The starting design was a helical minibinder of 67 residues that laid its first and third helices against a helical stretch of its target, an HTH cro/C1-type domain-containing protein. All structures and binding effects described here were computed, not measured, and may be mistaken.

Target sequence: MGFPERLKELRLKKGLTQKEIAEEFGIKQPNYQQWESGKRKPSSKTLEKFANFFGVTMDYLAGNDEELDNVELLFRMNSKGLTDEEKEIFKKELIEFMEERKKAFSRKK

Starting binder sequence: SILELMEFIYENFMREHEMTRRERREVEAAYRRLERLTREGASSKAILEAAIAVLRVMRKILRRIAQ

Modelled complex:
Amino acid sequence: MGFPERLKELRLKKGLTQKEIAEEFGIKQPNYQQWESGKRKPSSKTLEKFANFFGVTMDYLAGNDEELDNVELLFRMNSKGLTDEEKEIFKKELIEFMEERKKAFSRKK
Amino acid sequence: SILELMEFIYENFMREHEMTRRERREVEAAYRRLERLTREGASSKAILEAAIAVLRVMRKILRRIAQ
């Protein structure tokens, strides 16, 4: 799943039409459509704007489909039905896991 | 769901890290317990505690790798 498919998926999850999201970014709908169709590759600035708007990383949006760096986003999408206390406990464990994962990958000799 | 999130984490973890056979079995056992409890319709608390147990086993392994 690459950038066009990811962009469309994120837009639909927010309940937005192509026109509505294009208006959010101050662009015309046909120009936006070229990104979702794959006819046009986004600049780094455009990619960053979409990533910030959707609350995801640029790597996720660019087509890195399964990356643990996005676990917090996945938690938000999958924490429905938990109490506030349960959400905080689970979130703390996830954050600590992600911090320790980063240390394990970046450890120097 | 909690299980869907934990499945994503588990599958990536098992691919990304070199584990001893004992460590691999420990992670697998914790994950299977979470999966079983979810399938059986256990309470949200029991499912959450099982998910945390998976994370804690993984964290123990990560701390070993990082030392």

Binder helix 1 ran from target Leu74 and Leu82 toward Phe105. Helix 3 covered target Phe90 and Phe97 with nonpolar side chains, while its arginines paired with target Glu93, Glu96 and Glu100. Each variant was made from, and compared with, the best design up to that point, called the parent sequence.

## Variant 1: positions 5 and 6

Binder Leu5 was mutated to Tyr and Met6 to Leu. Both had touched target Phe90, and Leu5 also met Leu74, Phe75 and Asn78. The prediction was essentially unchanged, and the parent sequence stayed. Tyr5 lay against target Val71 and Leu94 and hydrogen-bonded to Glu67, while Leu6 found no lasting partner. The new contacts may have roughly offset the old.

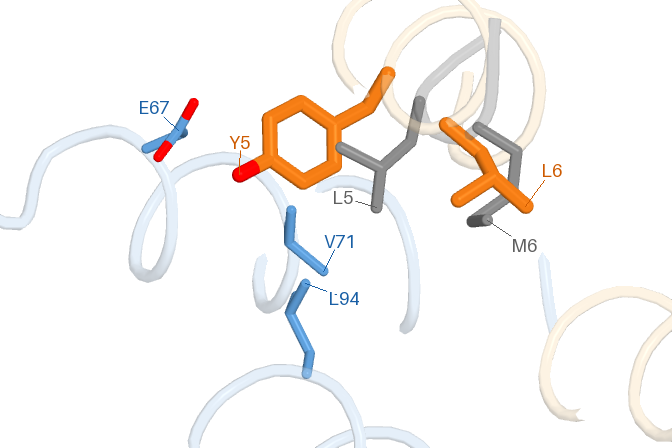
Leu5 to Tyr and Met6 to Leu near target Glu67, Val71 and Leu94, with the old binder laid onto the new pose, old side chains gray, new ones orange and target residues blue. Each close-up shows one of several predicted models, with close polar atoms joined by dashes; only those that persist from model to model count as bonds in the text.

## Variant 2: positions 5 and 55

Leu5 to Val was paired with Leu55 to Ala. Binder Leu5 had sat by target Leu74, Phe75, Asn78 and Phe90, and Leu55, in helix 3, among target Phe90, Glu93, Leu94 and Phe97. The result was a predicted loss. Val5 retained only target Leu74 and Phe90, and Ala55 only Glu93. Shortening both side chains probably left hydrophobic surface poorly covered.

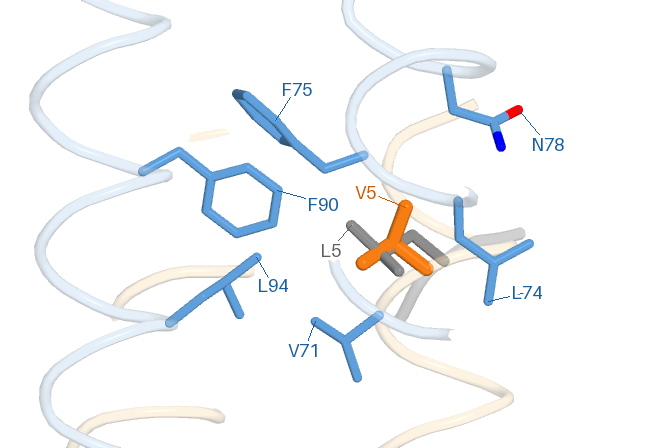
Leu5 to Val, with target Leu74, Phe75, Asn78 and Phe90.

## Variant 3: positions 8 and 44

The mutations were Phe8 to Tyr and Ser44 to Thr. Binder Phe8 had rested on target Leu74, and Ser44 had grazed target Glu86. This variant came out level in the prediction and was not kept. Tyr8 added hydrogen bonds to target Asn70 and the backbone of Glu67, while Thr44 brushed target Gly81 and Leu82. Hydrogen bonds must compete with water, which may have limited their value.

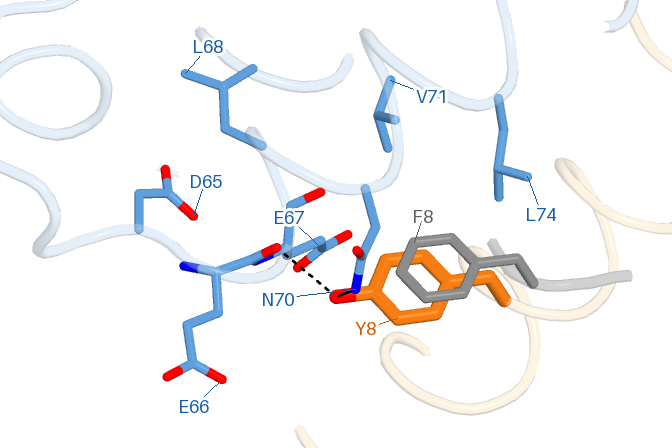
Phe8 to Tyr, with target Glu67, Asn70 and Leu74.

## Variant 4: positions 45 and 59

Lys45 to Asn came with Arg59 to Tyr. Binder Lys45 had scarcely reached target Glu86, whereas Arg59 had lain across target Phe97 and formed salt bridges with Glu93, Glu96 and Glu100. A large predicted loss followed. The binder could not be placed reliably, so no new contacts could be read. Putting a bulky neutral ring beside the acidic patch was a plausible cause, though the two mutations could not be separated.

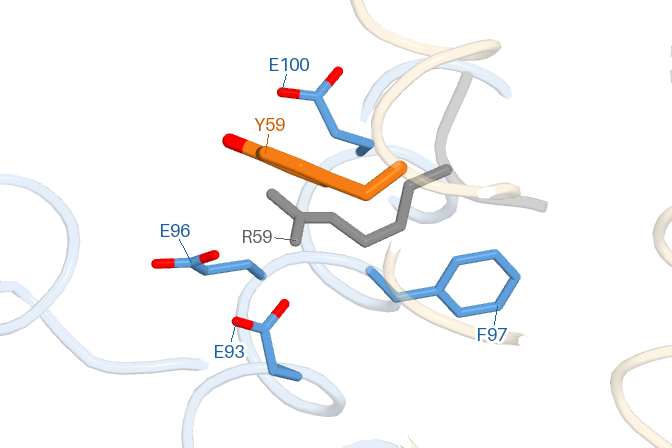
Arg59 to Tyr, with target Glu93, Glu96, Phe97 and Glu100.

## Variant 5: positions 2 and 12

In binder helix 1, Ile2 was changed to Gln and Asn12 to Phe. The former had touched target Leu82 and Phe90, the latter target Leu68. The modelled interface held steady, and neither mutation was retained. Gln2 kept only target Phe90, and Phe12 leaned on target Arg101, so a small sacrifice at one end may have been repaid at the other.

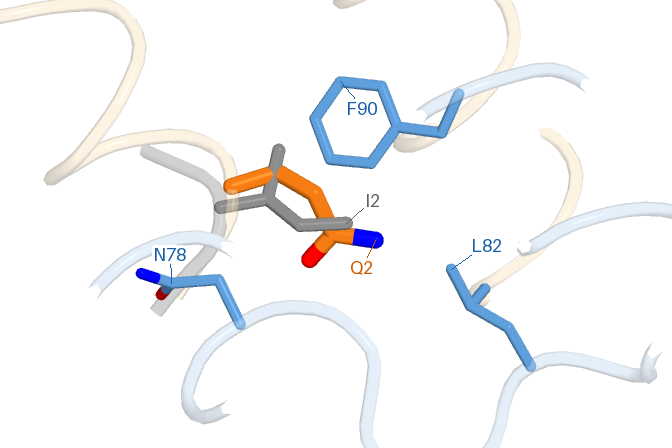
Ile2 to Gln near target Asn78, Leu82 and Phe90, with the old binder laid onto the new pose.

## Variant 6: positions 8 and 12

Phe8 to Tyr returned, now with Asn12 to Thr. The original binder residues had contacted target Leu74 and Leu68, respectively. Neither a gain nor a loss was predicted, and the parent sequence stood. Tyr8 only skimmed target Glu66, and Thr12 had no consistent contact, suggesting that this parent depended little on either original contact.

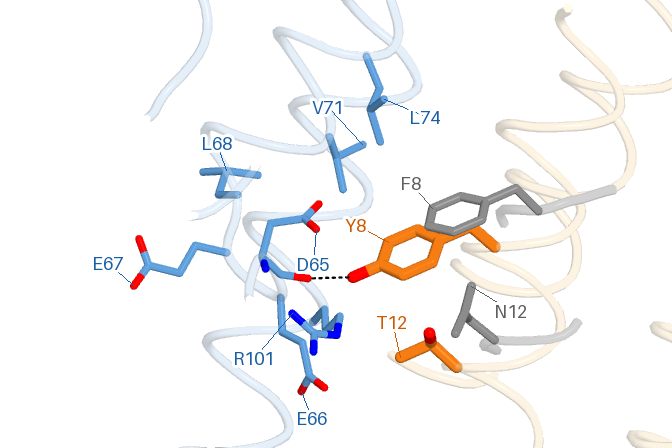
Phe8 to Tyr and Asn12 to Thr, with target Glu66, Leu68 and Leu74.

## Variant 7: positions 2 and 4

Near the binder's amino terminus, Ile2 to Leu was combined with Glu4 to Pro. Ile2 had lain against target Leu82 and Phe90, and Glu4 had only just reached target Asn78. The modelled interface improved, and this became the parent sequence.

Leu2 kept the same partners, and Pro4 settled against target Asn78, which lost its hydrogen bond with binder Ser1. Binder Leu5 and Phe8 both gained target Val71, and Phe8 also reached Asn70. Proline is well tolerated in a helix's first turn and may have helped seat helix 1, although Leu2 could equally have contributed.

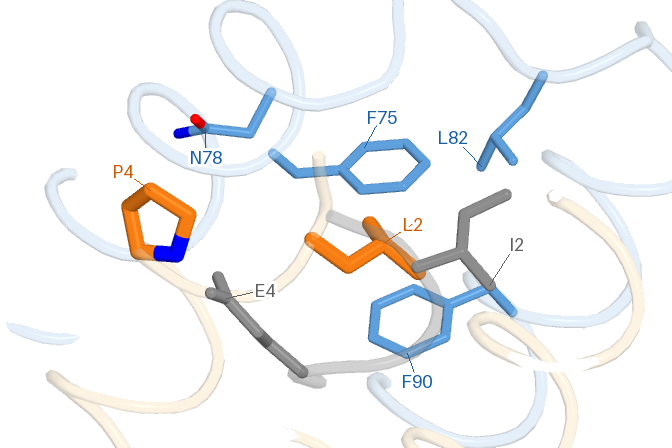
Ile2 to Leu and Glu4 to Pro, with target Phe75, Asn78, Leu82 and Phe90.

## Variant 8: positions 17 and 48

His17 to Ala altered a binder loop, and Leu48 to Val altered helix 3. In the current parent, His17 had no stable contact, while Leu48 met target Glu86 and Phe90. The pair came out ahead in the prediction and was carried forward.

Ala17 touched target Phe105, and Val48 lay against target Leu82 and Glu86. Binder Ser44 and Lys45 gained hydrogen bonds to Glu86, the latter a backbone bond, and binder Ile52 reached target Ile89. The smaller side chains perhaps allowed a closer fit.

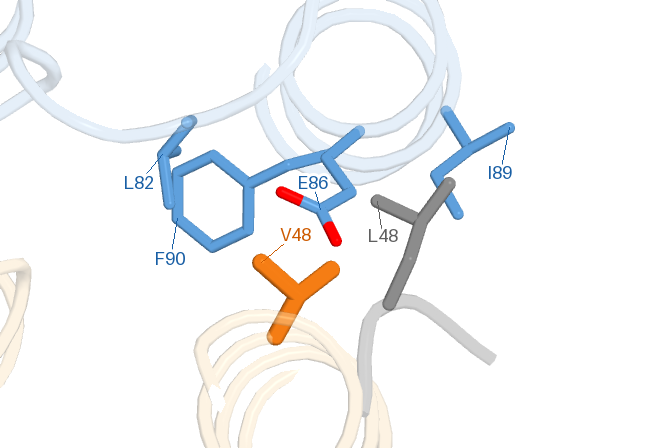
Leu48 to Val, with target Leu82, Glu86, Ile89 and Phe90.

## Variant 9: positions 55 and 56

This variant carried Leu55 to Asn and Arg56 to Tyr. Binder Leu55 had nestled among target Phe90, Glu93, Leu94 and Phe97, and Arg56 had formed a salt bridge with Glu93. The modelled interface deteriorated. Asn55 contacted only target Glu93, which Tyr56 hardly reached. A polar amide probably suited the hydrophobic site poorly, and the missing charge pair may have added to the cost.

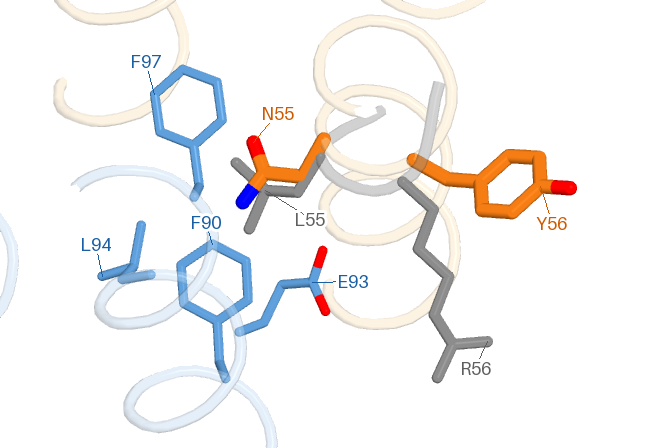
Leu55 to Asn and Arg56 to Tyr, with target Phe90, Glu93, Leu94 and Phe97.

## Variant 10: positions 8 and 55

Phe8 to Met accompanied Leu55 to Tyr. Binder Phe8 had covered target Asn70, Val71 and Leu74, and Leu55 had occupied the site between target Phe90 and Phe97. The variant fell far behind in the prediction.

Met8 held only target Leu74. Tyr55 kept all of leucine's partners, but binder Ile52 lost target Phe90 and binder Pro4 lost target Asn78. The larger ring may have crowded the interface, though the contacts alone did not explain the size of the loss.

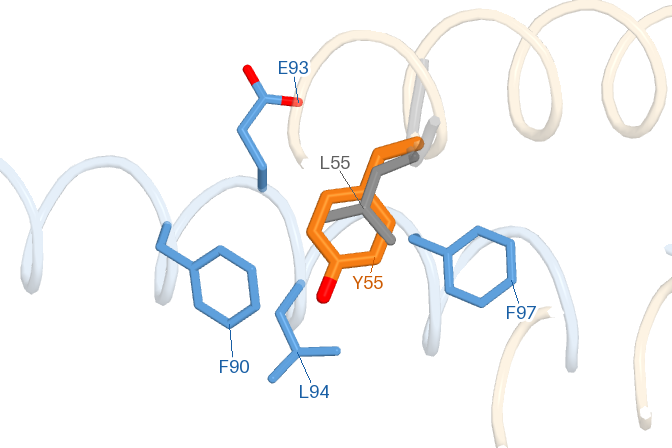
Leu55 to Tyr, with target Phe90, Glu93, Leu94 and Phe97.

## Variant 11: positions 52 and 59

Ile52 to Ser was tested with Arg59 to Tyr. Binder Ile52 had touched target Ile89, Phe90 and Glu93, and Arg59 had spanned target Glu93, Glu96, Phe97 and Glu100. The prediction showed a loss. Ser52 hydrogen-bonded to target Glu93, and Tyr59 rested on target Glu96 and Glu100, but the salt bridges from binder positions 59 and 63 disappeared. Reduced nonpolar contact and poorer charge pairing may both have mattered.

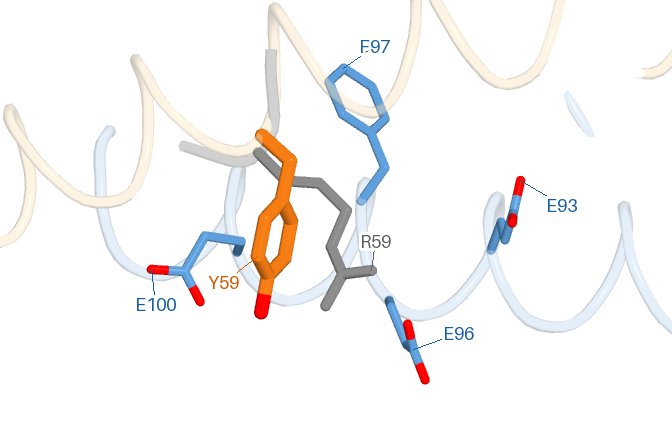
Arg59 to Tyr beside target Glu93, Glu96, Phe97 and Glu100.

## Variant 12: positions 8 and 44

Binder Phe8 was mutated to Leu and Ser44 to Lys. The ring had lain over target Asn70, Val71 and Leu74, and the serine had hydrogen-bonded to target Glu86. This combination came out behind in the prediction. Leu8 touched only target Glu67, and Lys44 met target Gly81 and Leu82 without the hydrogen bond. Binder Pro4 and Leu5 also lost contacts, suggesting a less well seated helix 1.

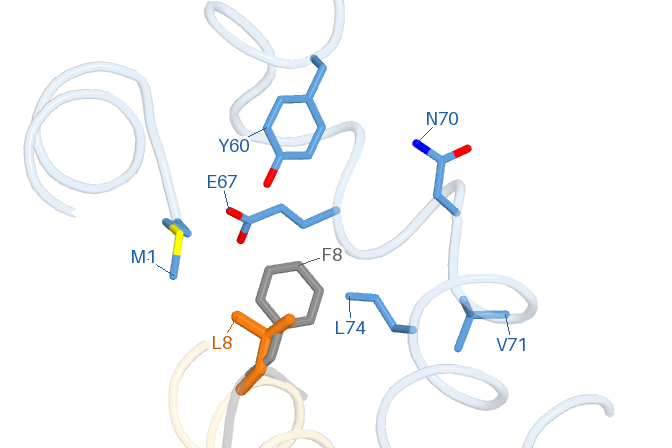
Phe8 to Leu, with target Glu67, Asn70, Val71 and Leu74.

## Variant 13: positions 12 and 48

Asn12 to Glu was joined by Val48 to Ala. Binder Asn12 had lightly brushed target Glu67, and Val48 had fitted against target Leu82 and Glu86. A predicted loss resulted. Glu12 placed a negative charge near target Glu67, while Ala48 kept only a faint contact with target Leu82, and binder Lys45 lost its backbone hydrogen bond. Repulsion, an underfilled site or both could have been responsible.

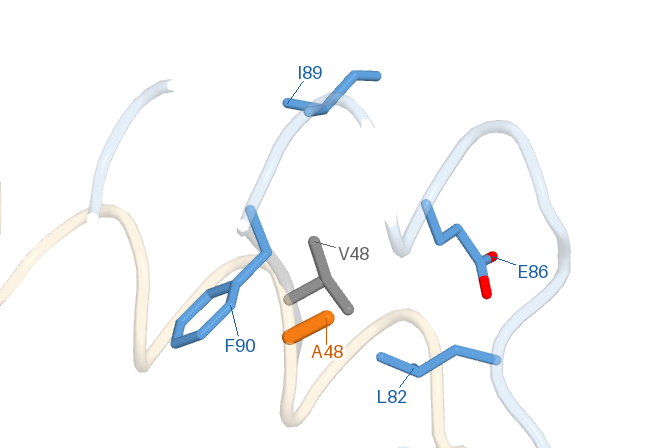
Val48 to Ala, with target Leu82, Glu86, Ile89 and Phe90.

## Variant 14: positions 8 and 16

Phe8 to Tyr was paired with Glu16 to Arg. Binder Phe8 had contacted target Asn70, Val71 and Leu74. Binder Glu16 had touched target Phe105 and formed a salt bridge with Arg101, but also lay near the like-charged Glu67. The outcome was a predicted gain, and both mutations entered the parent sequence.

Tyr8 kept the ring's contacts, added target Glu67 and hydrogen-bonded to Asn70. Arg16 stayed on target Phe105 but now lay near the like-charged Arg101, so its contacts offered no clear explanation. Tyrosine had brought no gain in variants 3 and 6, so any benefit may have depended on Arg16 or on the mutations adopted since.

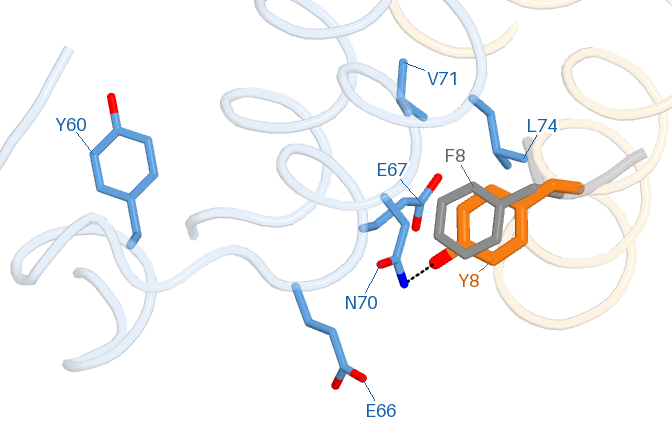
Phe8 to Tyr, with target Glu67, Asn70, Val71 and Leu74.

## Variant 15: positions 17 and 59

The mutations were Ala17 to Trp and Arg59 to His. Binder Ala17 had touched target Phe105, and Arg59 had engaged target Phe97 and the surrounding glutamates. The prediction hardly moved, leaving the parent sequence in place.

His59 lost the salt bridges but remained against target Glu96, Phe97 and Glu100. Trp17 covered target Ala104 and Phe105, and binder Arg16 gained a salt bridge with target Asp59. Either these additions compensated, or fit at binder position 59 mattered more than charge.

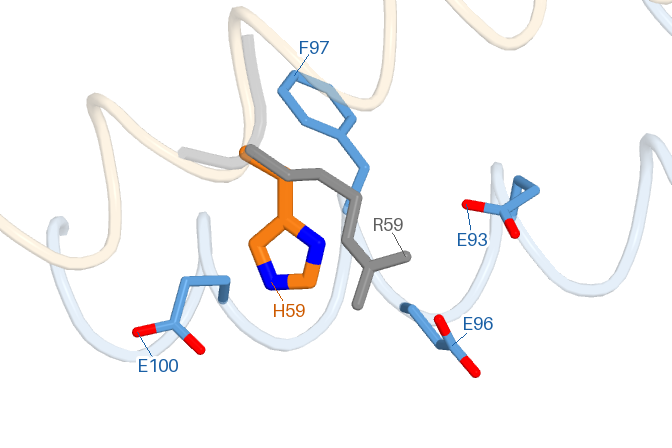
Arg59 to His, with target Glu93, Glu96, Phe97 and Glu100.

## Variant 16: positions 8 and 51

Tyr8 to Phe was combined with Ala51 to Lys. Binder Tyr8 had lain along target Glu67, Val71 and Leu74 while hydrogen-bonding to Asn70, and Ala51 had faced target Phe90. The modelled interface deteriorated sharply.

The binder shifted, Phe8 touched only target Glu67, and binder Leu2 and Pro4 lost their contacts. Lys51 still met target Phe90. Since earlier parents had accommodated Phe8, the likelier cause was a long, charged side chain in a tight hydrophobic site.

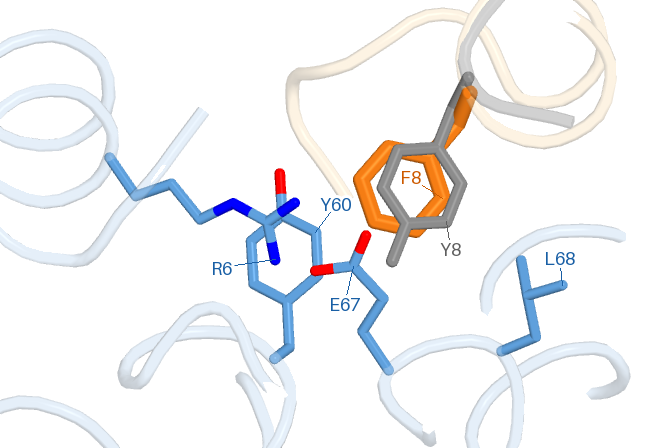
Tyr8 to Phe near target Tyr60, Glu67 and Leu68, with the old binder laid onto the new pose.

## The resulting design and the target's preferences

Variant 14 was the best overall, far ahead of the start in the prediction and with a confidently modelled interface. It carried Ile2 to Leu, Glu4 to Pro, Phe8 to Tyr, Glu16 to Arg, His17 to Ala and Leu48 to Val.

Final binder sequence: SLLPLMEYIYENFMRRAEMTRRERREVEAAYRRLERLTREGASSKAIVEAAIAVLRVMRKILRRIAQ

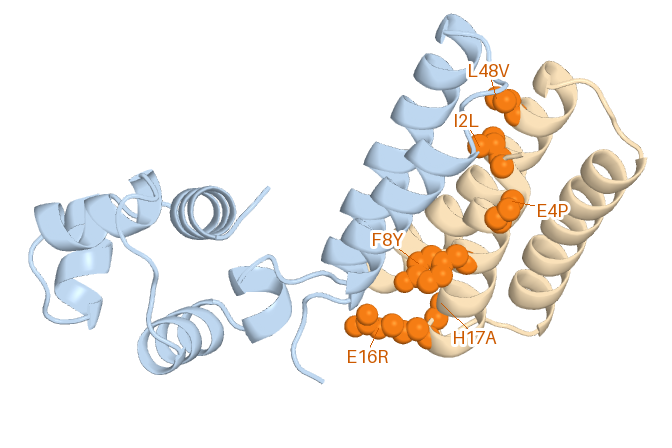
The whole final complex, with the target pale blue, the binder pale orange and side chains that differ from the start as orange spheres.

Because mutations came in pairs, preferences at single positions remained inferences. The predictions favored close nonpolar cover of target Phe90, Leu94 and Phe97, supplied by leucine at binder position 55, a small alanine at 51 and isoleucine at 52, with valine at 48 beside target Leu82. Binder arginines at 56, 59 and 63 complemented the neighboring glutamates, although histidine at 59 was tolerated alongside Trp17. In helix 1, the favored arrangement combined Leu2 and Pro4 with an aromatic ring at 8 over target Val71 and Leu74, best as tyrosine together with Arg16.

The predictions argued against shrinking, enlarging or polarizing binder Leu55, and against lysine at 51, tyrosine at 59, alanine at 48, a nonaromatic side chain at 8, or an acid at 12 beside target Glu67.